# Side-chain substitutions in a minibinder for a Streptomyces phosphopantetheine-binding protein

The binder covers a mostly helical surface of a Streptomyces phosphopantetheine-binding protein, where leucines and phenylalanines lie among polar and charged residues. All structures and binding outcomes described here are computed predictions, not measurements.

Target sequence: MSPEAQQDAEHPGGADRPPYVAPRTPAEQQVADVWSALLNVERVGAHDDFFGLSGTSLLLLRLSARLEAASGSPVDLAKLFEATTVEAQALLIGRQQPEPDGPKLVRRSRPGAESQ

Starting binder, 84 residues: MSLKELLKKYYRYLKEVAELFEPYAEDLDEEQIEFVEDIAKFARFVKKNIDNDESEEKVLKLAKKFVEENEDEILEILEKIRKR

On binder helix 2, F35, K41, F42 and F45 cover target L58, L61, L77 and A78, while E34 and D38 pair with target R62. On helix 3, K58, K61, L62, K65, F66 and E69 span the surface from target E82 and F81 to T56 and S57. Each design modifies the running best, initially this starting binder.

## K41M, L62I and K65R

Set against the running best, K41M with L62I and K65R is predicted to underperform it. M41 still meets target L61, but I62 loses target L77, and R65 keeps target F51 while losing S57 and F81. Binder K61 also leaves target F81, although E69 gains packing against target S57. Thinner hydrophobic coverage may explain the decline, but no substitution can be singled out.

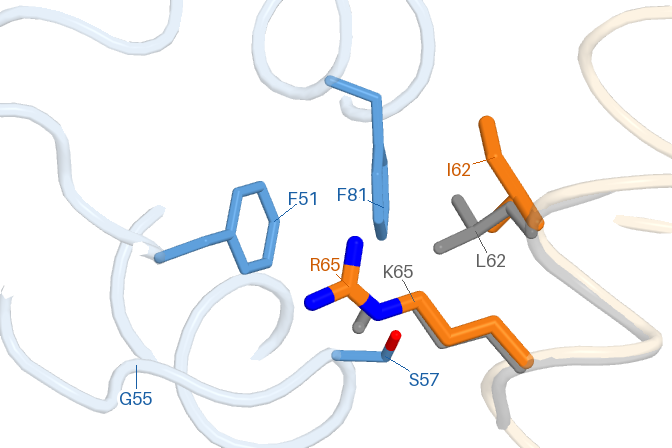
K65R and L62I near target F51, S57 and F81, with the old binder laid onto the new pose, old side chains gray, new ones orange and target residues blue. Each close-up shows one of several predicted models, with close polar atoms joined by dashes; the discussion ignores those that don't recur across predictions.

## E34M, L62R and E69L

Regarding the target, the E34M, L62R and E69L variant is predicted to be a far worse binder than the running best. It cannot be placed reliably, so only the old contacts offer clues. The substitutions remove a charge partner for target R62 and the hydrogen-bonding group facing target S57, and put a charge where leucine meets target L77 and F81. Any of these could be costly.

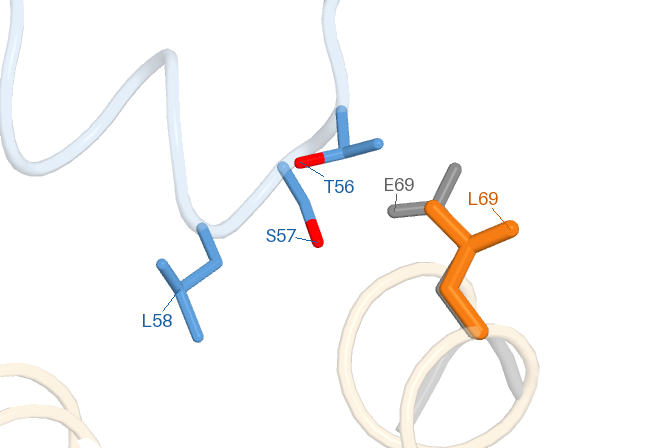
E69L laid onto the earlier pose, beside target T56, S57 and L58.

## F35R, D38F and L62E

Looking at F35R, D38F and L62E, the predicted binding verdict is strongly unfavorable. No dependable bound arrangement emerges. Binder F35 and L62 ordinarily cover target L58, L77 and F81, where burying charges would probably be expensive. Phenylalanine also cannot reproduce the salt bridge from binder D38 to target R62.

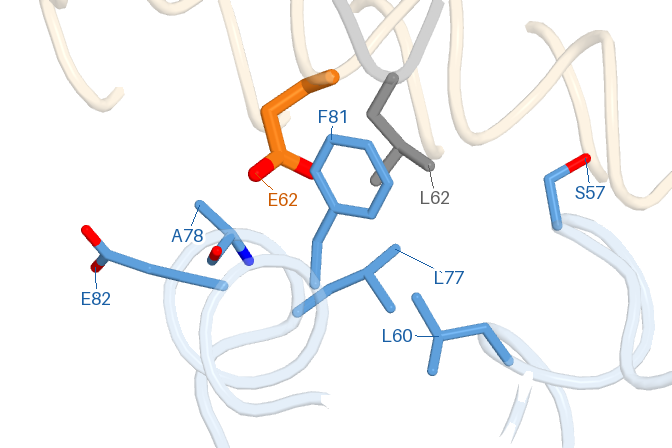
L62E laid onto the earlier pose, near target L60, L77 and F81.

## D29S

Compared with the running best, D29S is predicted to match it. Neither side chain at this binder loop position touches the target consistently, and the aspartate stays.

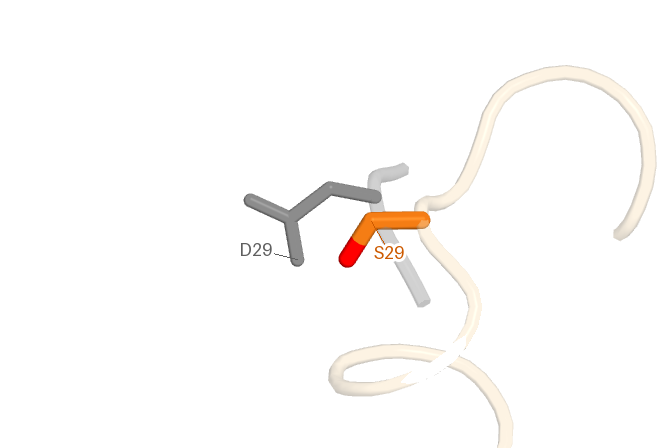
D29S, with no target residue close enough to draw.

## K58N

For this target, the K58N variant is modelled as a better binder than the running best. On helix 3, lysine forms a salt bridge with target E82. Asparagine instead hydrogen-bonds to target E82 and the backbone of A78, and rests against F81 as well as E82. A short polar side chain seems to fit here more closely than a long, flexible one. K58N is carried forward.

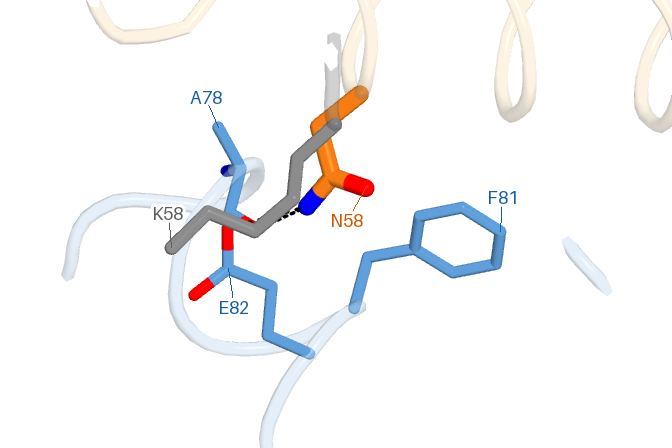
K58N beside target A78, F81 and E82.

## E34Q, D38F and F42Y

For E34Q, D38F and F42Y, the computed binding verdict is strongly unfavorable. The binder's placement is uncertain. Both acids that pair with target R62 are gone, and a hydroxyl is added to the ring that meets target L77. Lost charge pairing is a plausible cause, though it is not tested alone.

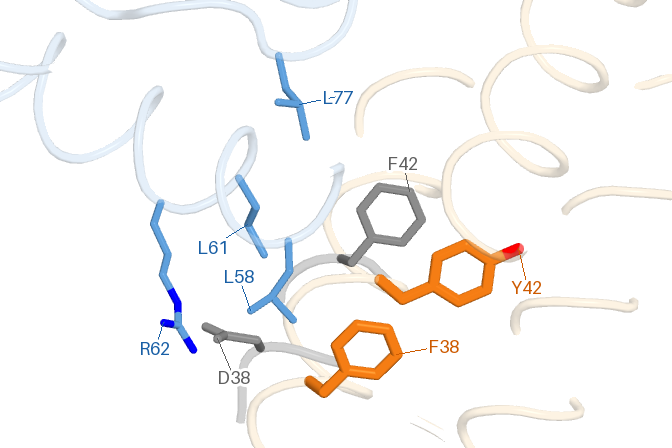
D38F and F42Y laid onto the earlier pose, near target L58, L61, R62 and L77.

## E34V, D38S and L62I

Against the running best, the set E34V, D38S and L62I is predicted to underperform by a wide margin. It yields no trustworthy complex. Target R62 again loses both acidic partners. Isoleucine, which branches nearer the backbone, may also fit poorly where binder L62 now meets target L60, L77 and F81.

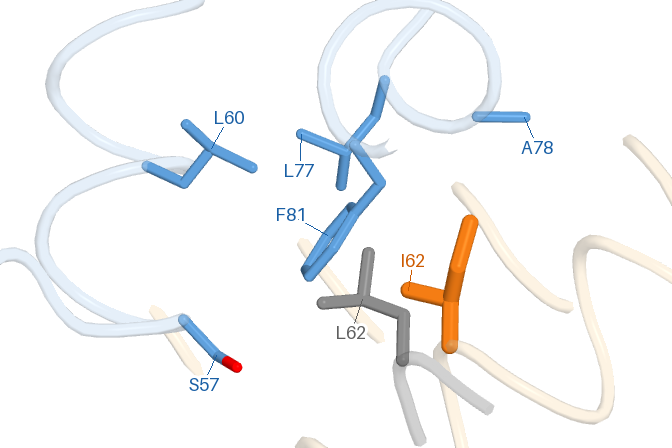
L62I near target L60, L77 and F81.

## E34Q, F35H and F66H

The E34Q, F35H and F66H variant is expected to bind the target far more weakly than the running best. Its contacts cannot be assigned with confidence. Both original phenylalanines lie against target L58, which smaller, more polar histidines probably cover less well. One salt bridge to target R62 is also given up.

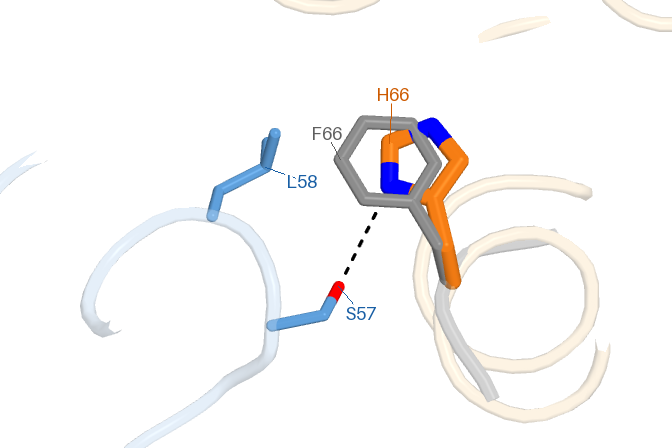
F66H beside target S57 and L58.

## F45V

Looking at F45V, the predicted binding verdict is unfavorable. Phenylalanine on helix 2 spans target L77 and A78, whereas valine reaches only L77. Binder N58 loses its hydrogen bond to the target A78 backbone, and K65 leaves target F81, though L62 gains target S57. This single substitution suggests that the ring's reach matters and may support neighboring contacts.

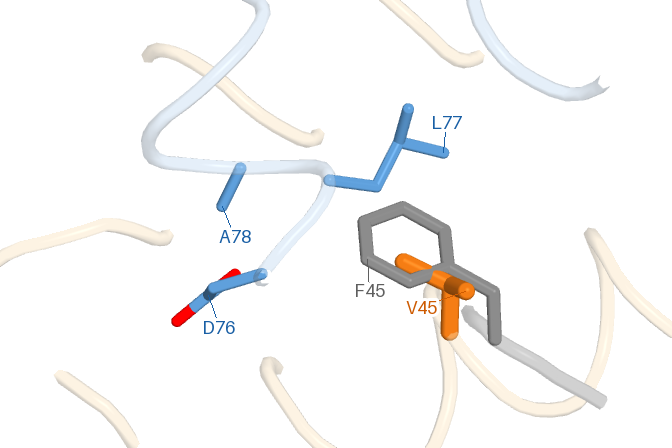
F45V beside target D76, L77 and A78.

## E31D

Set against the running best, E31D is computed to match it. Neither acid at this helix 2 position engages the target steadily. Binder K65 loses contact with target F81 at no evident cost, and the substitution is not kept.

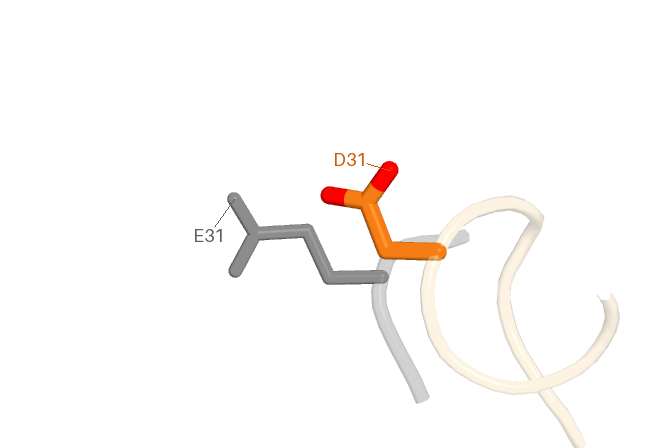
E31D, with no target residue near enough to show.

## E34R, E54R and N58T

Regarding the target, the E34R, E54R and N58T variant is predicted to be a better binder than the running best. T58 keeps the hydrogen bond to target E82 and the packing against F81 and E82, while trading the backbone bond to target A78 for packing. Binder loop position 54 has no lasting target contact before or after.

R34 still touches target R62, but the salt bridge gives way to a positive charge near target R62 and R66, which would ordinarily repel it. Threonine's packing might outweigh this, but the contacts do not establish the source of the gain. All three substitutions are carried forward.

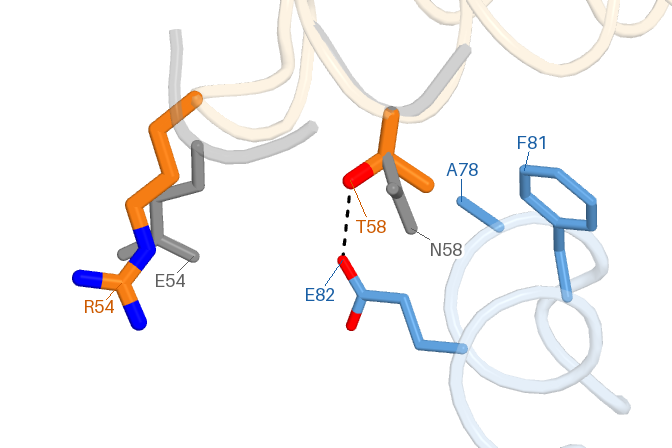
N58T and E54R, shown with target A78, F81 and E82.

## K61R

For K61R, the modelled binding verdict is neutral. Lysine on helix 3 only grazes target F81, while arginine lies more fully against it. The added contact brings no clear benefit, so K61 stays.

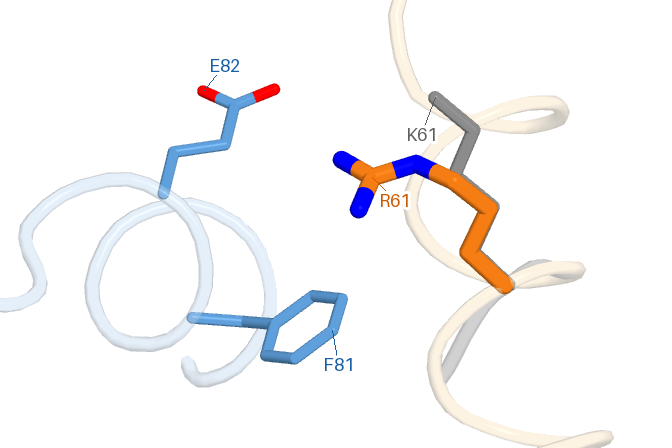
K61R beside target F81 and E82.

## R34Y, F42V and E69A

Compared with the running best, the set R34Y, F42V and E69A is predicted to fall far short. Its position on the target is unresolved. Alanine cannot make the side-chain hydrogen bonds of binder E69 to target S57, valine offers target L77 less surface, and tyrosine changes the group facing target R62. Their separate costs are unknown.

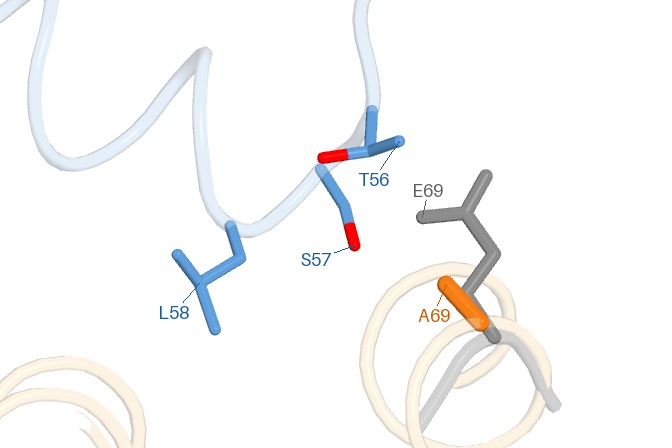
E69A laid onto the earlier pose, beside target T56, S57 and L58.

## D29S alongside R34, R54 and T58

In this background, the D29S variant is expected to be about as good a binder as the running best. The loop position again forms no persistent target contact, and serine is not adopted.

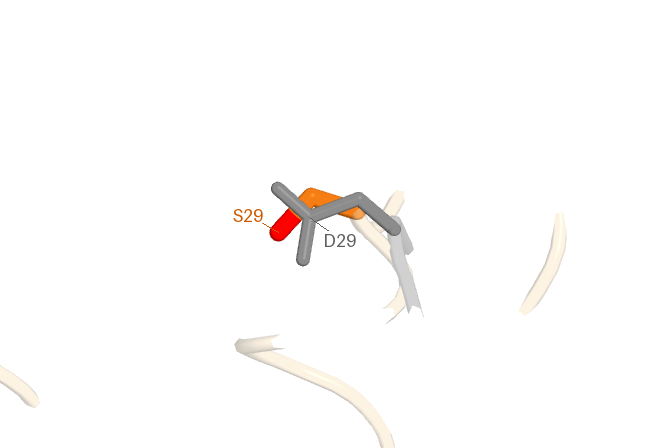
D29S, with no target residue within drawing range.

## L28F

Looking at L28F, the predicted binding verdict is neutral. The aromatic ring, like the leucine in this binder loop, finds no regular partner on the target. L28 stays.

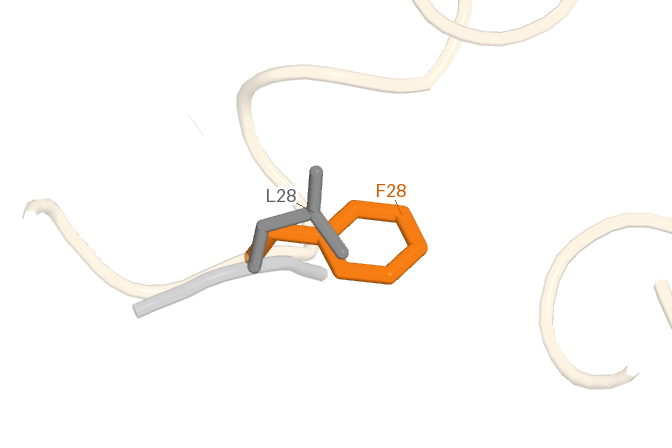
L28F, with no target residue close enough to appear.

## I50L, V67A and E79A

Against the running best, the set I50L, V67A and E79A is predicted to be roughly level. These positions on binder helices 2 and 3 make no sustained target contact in either form. Binder L62 picks up target L60 without apparent benefit, and none of the substitutions is kept.

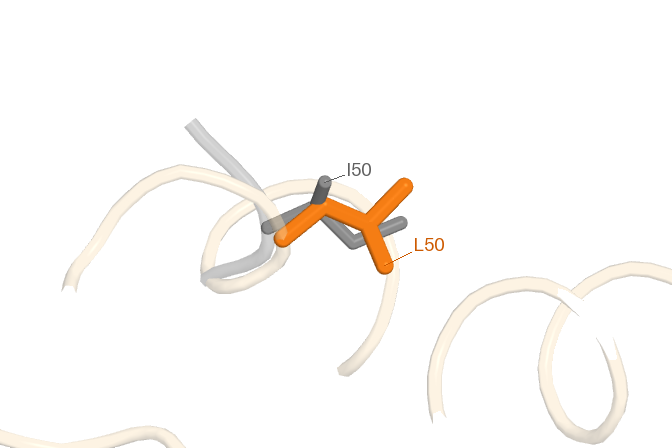
I50L, with no target residue near enough to draw.

## K61F

For this target, the K61F variant is predicted to be a far worse binder than the running best. Phenylalanine rests against target F81, which lysine only brushes, while binder K65 loses its own contact with that ring. The two side chains may compete, but the same loss is tolerated with E31D, so the contacts do not explain so large a drop.

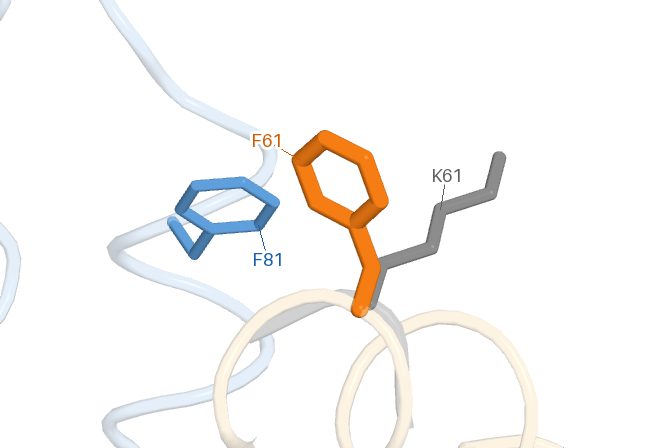
K61F beside target F81.

## The resulting binder: E34R, E54R and K58T

The best design overall carries E34R, E54R and K58T, the last reached by way of K58N. It is predicted to bind better than the starting binder, and its interface is modelled with confidence.

Final sequence: MSLKELLKKYYRYLKEVAELFEPYAEDLDEEQIRFVEDIAKFARFVKKNIDNDRSEETVLKLAKKFVEENEDEILEILEKIRKR

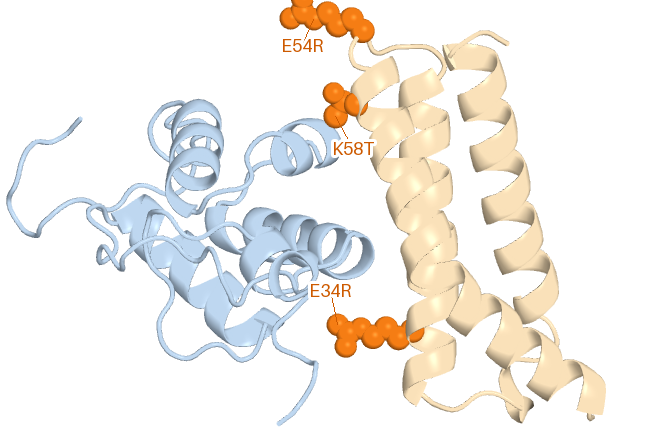
The whole final complex, with the target pale blue, the binder pale orange and side chains that differ from the start as orange spheres.

## What this target wants from a binder

The predictions favor hydrophobic coverage: binder F35 and F66 over target L58, F42 and F45 over target L77, and L62 against target L77 and F81. Only F45 is tested alone, and there the ring is preferred to valine. Binder K41 and K65 add packing against target L61 and F51, respectively.

Among polar contacts, they favor a short hydrogen-bonding side chain at binder position 58, facing target A78, F81 and E82. Asparagine is supported on its own, and threonine as part of a set. The favored designs also retain binder D38 against target R62 and E69 against target S57, whereas position 34 need not be acidic.

The predictions argue against valine at binder position 45 and phenylalanine at 61. On evidence from combined substitutions only, they also discourage charged or polar replacements for the hydrophobic residues, isoleucine at 62, and loss of D38 or E69. Designs altered only away from the interface leave predicted binding about the same.